User: The target is hypoxanthine phosphoribosyltransferase.

Target sequence: MQNVHADIESVLFSEDVIRAGIARVGAAVTERFRGRDFTVVSILKGSCIFSADLIRQIPIPLELAFVSASSYGDRTTSGDLEINFFPTGEIEGRNILLVDDILDTGQTMSRLREEFLRRGASEIATCVFLDKPSRRSVELDADFRVLEVEDKFVVGYGLDFAGRYRNLPYVGVLKPEIYGARASVVGEG

Starting binder: MDDFEKRVRKSISSNVDDLLEELLEKYKEVKEKGKSEKDEELLDDLGEAIVMVVSLIRWRLEGEN

Predicted complex (target, then binder):
């Protein structure tokens, strides 16, 4: 019966800040794609809340799609990325906006971008709710970002820890004792 | 309802009904056969997508005139 807000050390981005940022990005996306058909591809799972709010700020025609991607056995394992794309159909010739909740290492976004290009997408743009460039491990920058975040353990607005906190209406910094307990399970080091 | 909101409701394509049907079919398929950790994650992903699509359909229908 714990109040999940009690697990939050501080509110990093309030609901109002998030709303204003999404409106700004929605307008920018609108100008980028005006006059052209495009598909918003929401990368499951954490981006659904962001994607839903974002597309309600885009007053031009768009199609919605989802991609679920998992590595064979491990997200960092070589080669095989299992992709489920909805609705099923041709990627060729499409203008695509890939939408994710956070861009940190950039490895998943980079792999999905390359895969959609390989499938013949005409254009791929990338849009993230949070950009954490300090964690970047590939050469990739988002075309659109709502907010930039420093290297902190954040949850809320679709971002989770162990399946919890996604529904917070803000982005908060999780108290160290919450994720430290998980880290101490692995932390012989 | 202001003109911006009317355009946004209209801009969400007619494919959302077909999208919902495909998501539900895949959900049922995976639920029937899936027992792996990967299948459980896919069901969770599909569930979130379904909720989003239903919310958009409802939102569009509420603004329809």

All structures and binding outcomes here are computed predictions, not measurements.

Characterise the binding outcome of the binder substitutions K38S and A49S.

Expert: Binder K38 forms a salt bridge with target E82, and A49 rests against target L44 and F66. Predicted binding is impaired, so the starting design stays. S49 keeps those neighbours, but S38 hardly reaches E82. Losing the charge pair, or placing a hydroxyl against hydrophobic residues, may be the cost.

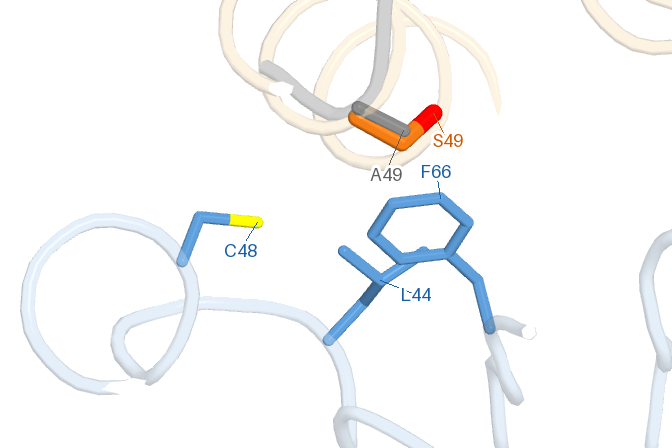
A49S beside target L44 and F66, with the old side chain gray, the new one orange and target residues blue. In every panel, a dashed line is a polar contact in that particular model; only those that persist from model to model count as bonds in the text.

User: Identify the impact of A49G and L56V on binding strength.

Expert: In binder helix 3, A49 meets target L44 and F66, and L56 meets target I55. Predicted binding strength increases, making this the best design so far. Both smaller residues only graze the target, and binder N15 loses a hydrogen bond. Less bulk may let the helix sit better, though the contacts don't establish that.

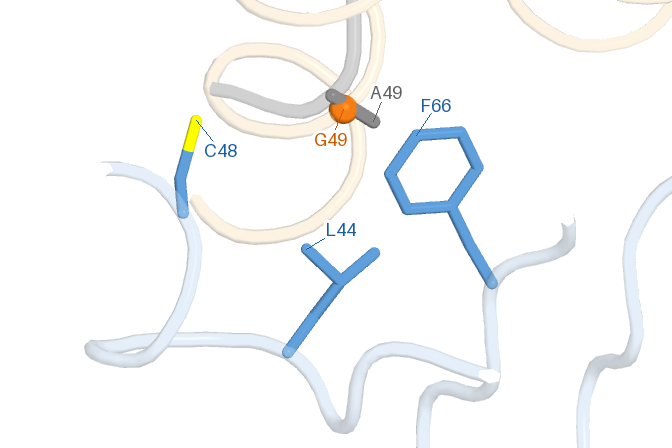
A49G beside target L44, C48 and F66.

User: Would I regret adding L42E, D45E and G49K to that design?

Expert: Binder L42 touches target N84, D45 touches target L44 and hydrogen-bonds to S68, and G49 grazes target L44 and F66. Probably; predicted binding gets far worse. No reliable bound arrangement emerges. A long, charged lysine plausibly clashes with the hydrophobic patch, though either glutamate could contribute.

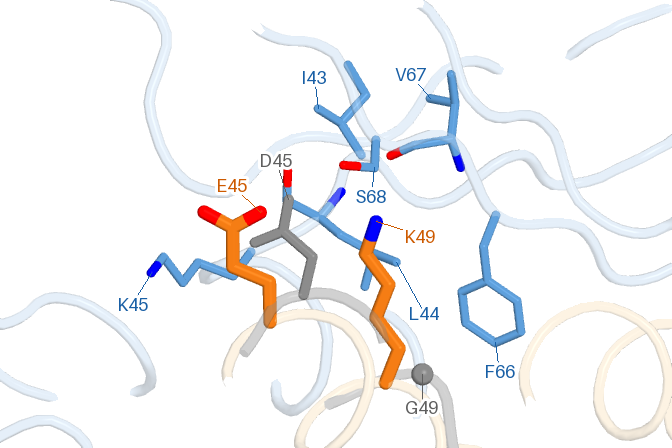
D45E and G49K overlaid on the earlier design's pose, near target L44, F66 and S68.

User: Characterise the outcome of L19F, L23Y and K38E.

Expert: Both leucines, in binder helix 2, lie against target F66 and F86, while K38 pairs with target E82. Modelled binding is greatly impaired, and the binder's placement is uncertain. The larger rings may crowd the phenylalanines, and E38 may repel E82.

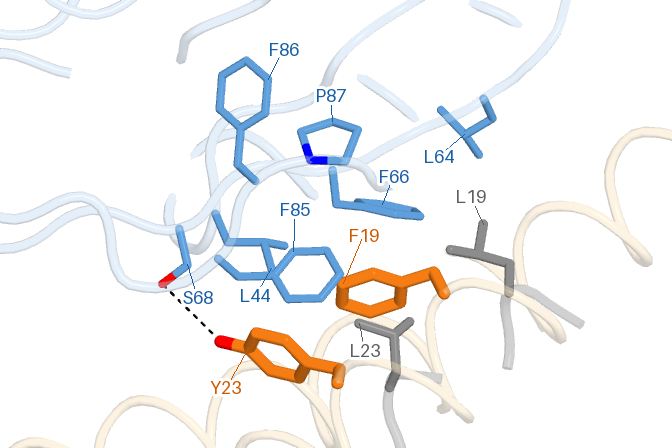
L19F and L23Y near target F66, F86 and P87.

User: How do S14D, L42N and L46M affect binding strength?

Expert: Binder loop residue S14 hydrogen-bonds to the backbone of target L64, while L42 and L46 touch target N84 and F86, respectively. Predicted strength decreases sharply, leaving no dependable contacts to read. Aspartate cannot donate serine's side-chain hydrogen bond, and replacing the leucines may loosen packing on the target's strand.

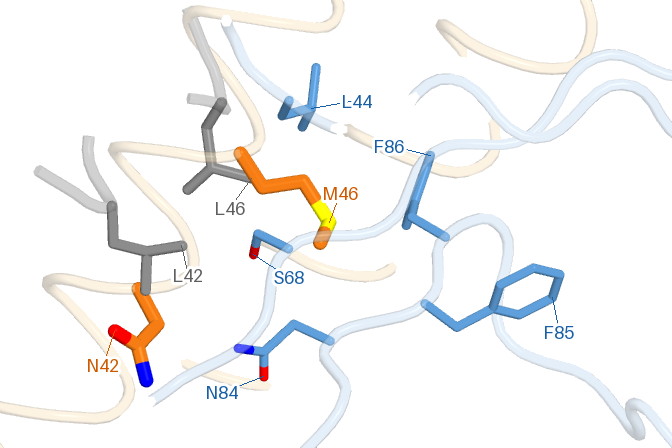
L46M and L42N near target N84 and F86.

User: Would I regret ordering S11N with M52L?

Expert: Binder S11 hydrogen-bonds to the target backbone at I58 and L62, and M52 nestles among target C48, S51, A52, L64 and F66. Probably; computed binding gets much worse. L52 keeps the same neighbours, while N11 trades both bonds for one to the backbone of target P59. Disrupted backbone pairing is a likely cause, though leucine's shape may also matter.

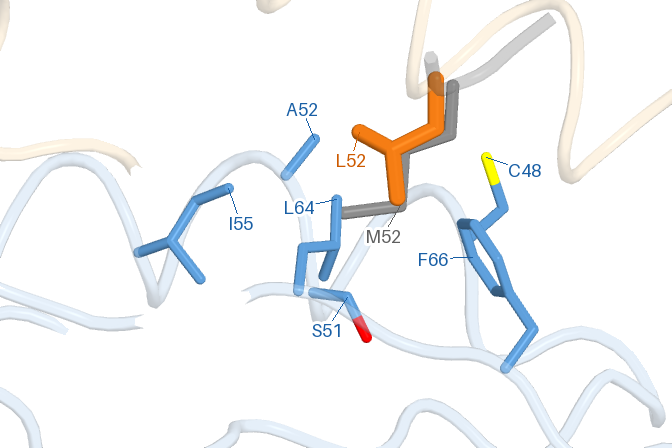
M52L among target C48, S51, A52, L64 and F66.

User: Characterise the outcome of M52L paired with L42F.

Expert: Binder M52 occupies that pocket between a target helix and strand, and L42 touches target N84. Predicted binding is severely impaired, with no trustworthy placement. Branched leucine may fit less well than flexible methionine, or phenylalanine may be too bulky.

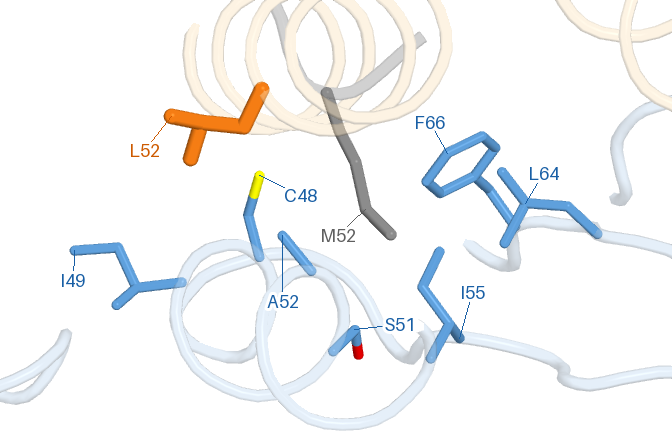
M52L superimposed on the earlier design's pose, near target C48, A52 and F66.

User: Identify the impact of F4T, K38N and W59E.

Expert: Binder F4 lies against target Q57 and P59, K38 pairs with target E82, and W59 leans on target R56. Expected binding strength decreases greatly. E59 gains a salt bridge to R56 and N38 touches target Y72, but T4 makes no lasting contact, the E82 pairing disappears, and binder S11 loses its bond to target I58. The new contacts apparently cannot offset those losses.

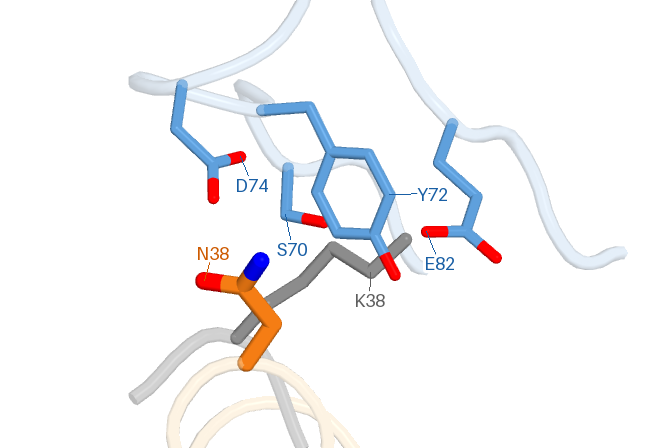
K38N near target Y72 and E82.

User: Is a variant with S14E, E25K and K35F one I'd regret?

Expert: Binder S14 bonds to the backbone of target L64, while E25 and K35 have no consistent target partner. Probably; predicted binding gets far worse, and the model cannot place the binder reliably. Losing serine's hydroxyl may unsettle the loop, while contacts say little about the other two substitutions.

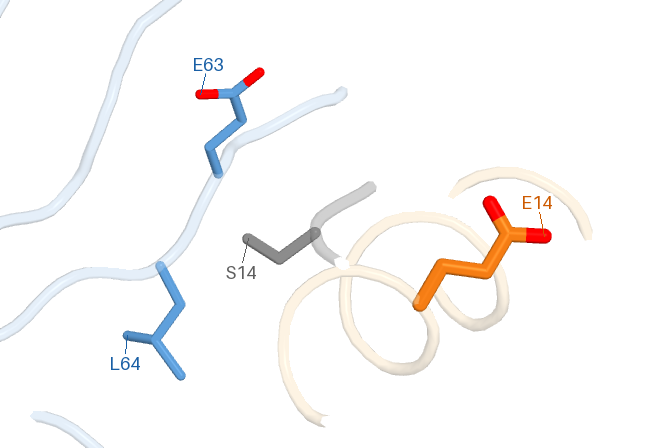
S14E overlaid on the earlier design's pose, beside target E63 and L64.

User: What is the binding outcome of R7M and K38I?

Expert: Binder R7, in helix 1, touches target P59, and K38 pairs with target E82. Modelled binding is strongly impaired, with no clear docking position. Isoleucine cannot form the salt bridge, a plausible cost given the other K38 variants, though none changes that lysine alone.

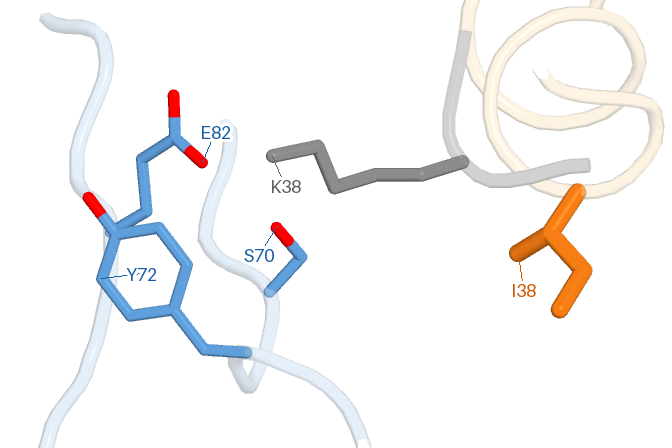
K38I laid onto the earlier design's pose, near target Y72 and E82.

User: What do S11T and L19R do to binding strength?

Expert: Binder S11 holds the target's I58 to L62 loop, and L19 sits against target F66, F86 and P87. Predicted strength falls steeply, and the new contacts are uncertain. Arginine likely brings charge into a hydrophobic cluster, while threonine's extra methyl may crowd the loop.

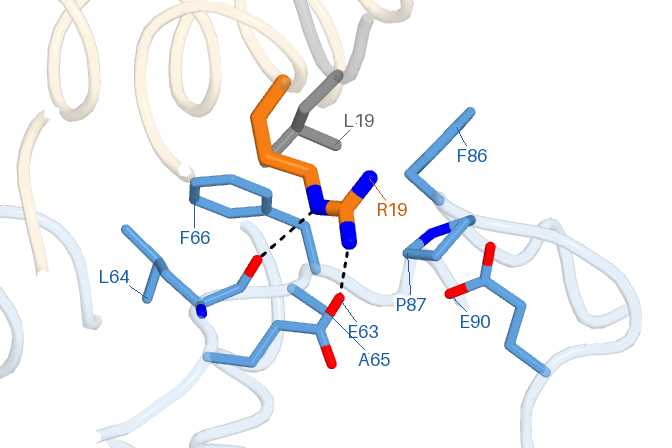
L19R near target F66, F86 and P87.

User: Would I regret K26P, D45T and W59Y?

Expert: Binder K26 touches target F86, D45 hydrogen-bonds to target S68, and W59 meets target R56. Probably; expected binding is much worse, and no convincing complex forms in the model. Proline may distort binder helix 2, and the other substitutions may weaken the S68 and R56 contacts.

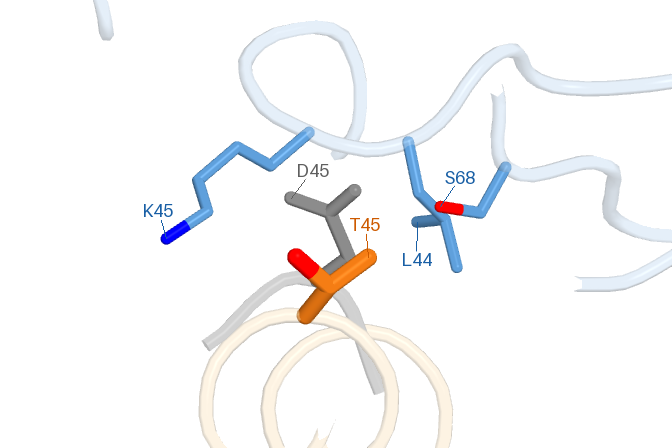
D45T near target L44, K45 and S68.

User: Characterise the outcome of V8L, D45E and E48D.

Expert: Binder V8 touches target R56 and P59, and D45 bonds to target S68. Binder E48 lies along target L44, K45 and C48, hydrogen-bonding to the G46 backbone. Predicted binding is greatly impaired, and the binder shifts. E45 keeps the S68 bond, but D48 retains only K45 and L8 only P59. Charges are unchanged, so side-chain length seems to matter.

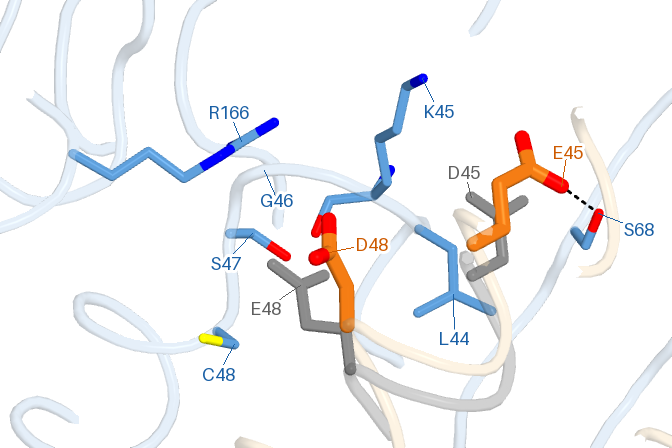
E48D and D45E near target K45, G46 and S68.

User: Identify the impact of R7T, V16L and V53T.

Expert: Binder R7 touches target P59, V16 has no lasting target contact, and V53 meets target F66. Predicted binding strength increases, so this becomes the best design so far. T7 keeps P59, T53 only brushes F66, L16 reaches target L64, and binder I12 now meets target L62. The added hydrophobic packing may explain the gain, though no substitution is tested alone.

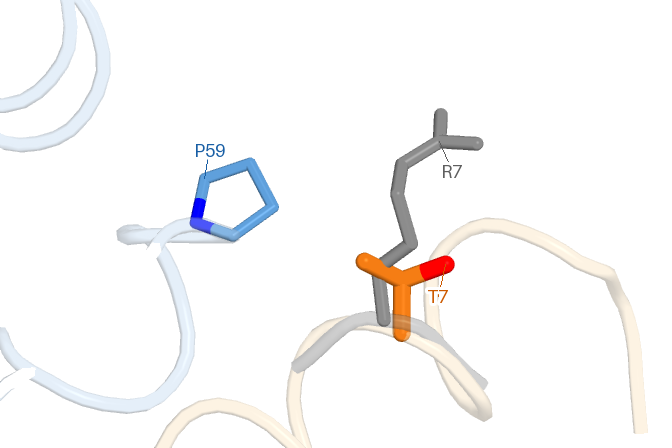
R7T beside target P59.

User: Would I regret adding S11N and L42F to this design?

Expert: Binder S11 bonds to the backbone of target I58 and L62, while L42 now just skims target S68 and N84. Probably; computed binding gets far worse. F42 contacts target L44, S68 and N84, but the binder shifts, N11 bonds to target I60 instead, and binder S13 also loses its pairing with L62. Asparagine again seems to misalign the loop.

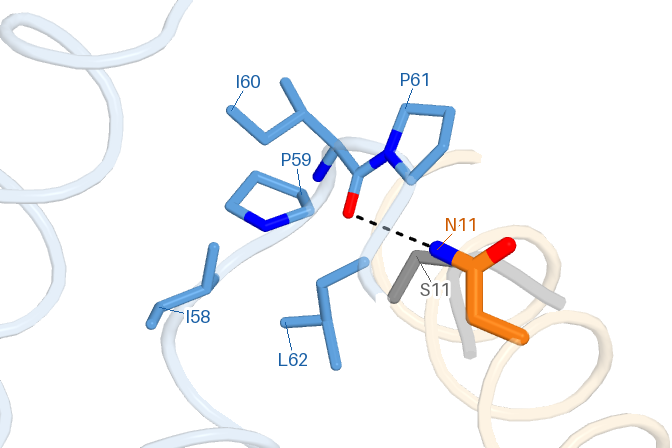
S11N beside the target loop from I58 to L62.

User: Characterise the outcome of L42F, V51A and V56L.

Expert: Binder L42 skims target S68 and N84, V51 has no regular target partner, and V56 grazes target I55. Predicted binding is severely impaired, and the binder docks differently. F42 meets target L44 and N84, L56 meets target I49 and A52, and A51 still lacks a partner. Extra bulk at two points on helix 3 may prevent the earlier fit.

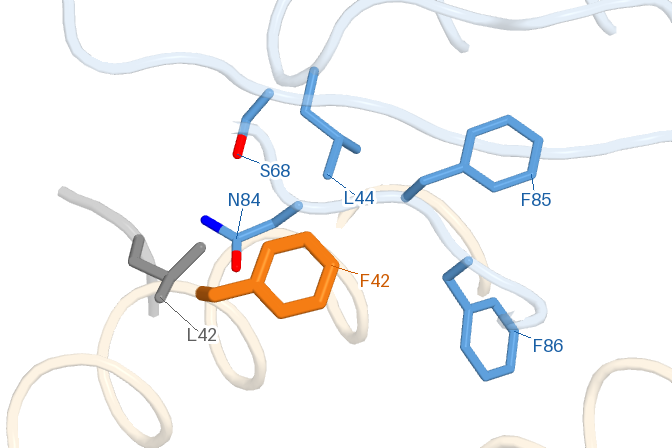
L42F near target L44, S68 and N84.

User: How do L42F and M52L affect binding strength in the best design so far?

Expert: Binder L42 lightly touches target S68 and N84, and M52 fills the pocket by target C48 and F66. Modelled strength decreases greatly, with no reliable placement. The pair fares as it did before, suggesting a shape mismatch that the intervening substitutions don't relieve.

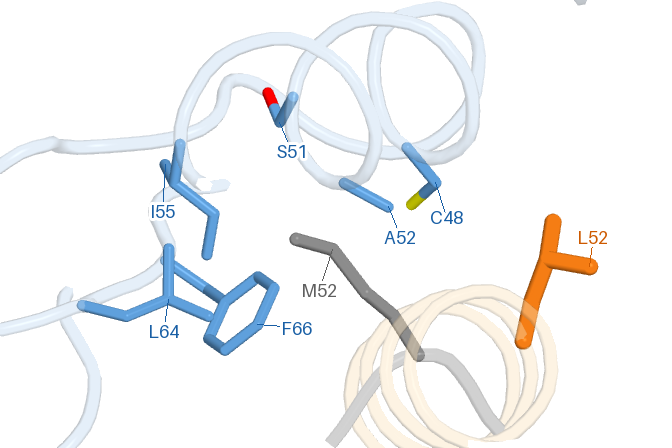
M52L near target C48, I55, L64 and F66.

User: Which design is best overall, and what does this target want?

Expert: The best carries R7T, V16L, A49G, V53T and L56V. Its predicted binding is far better than the starting design's, and its interface is modelled with confidence.

Final binder: MDDFEKTVRKSISSNLDDLLEELLEKYKEVKEKGKSEKDEELLDDLGEGIVMTVSVIRWRLEGEN

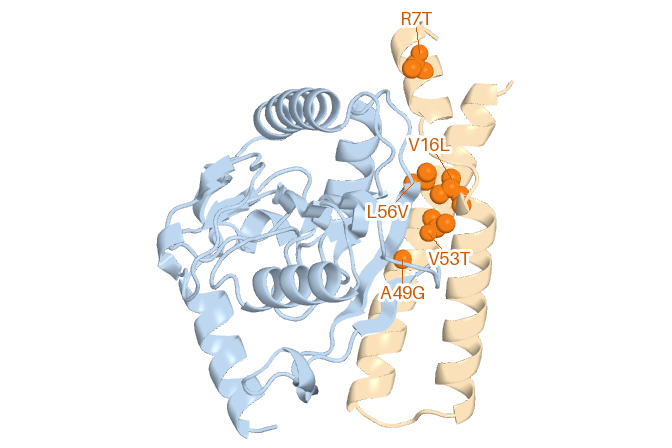
The final complex, with the target pale blue, the binder pale orange and side chains that differ from the start as orange spheres.

Because substitutions come in groups, preferences at single positions are inferences. The predictions favor leucines at binder 16, 19, 23 and 46 to cover target L64, F66 and F86, with flexible M52 in the neighbouring pocket. They favor small residues at binder 49 and 56, and accept threonine at 7 and 53.

Around that core, they favor binder S11 and S13 pairing with the backbone of target L62, and aromatic F4 and W59 against target P59 and R56. Polar contacts seem to need both matching chemistry and reach: binder K38 to target E82, D44 to target K45, D45 to target S68, and E48 to the backbone of target G46.

The predictions argue against charge at binder 19 or 49, phenylalanine at 42, leucine at 52, larger residues at 11, acids at 14, proline within helix 2, and giving up K38.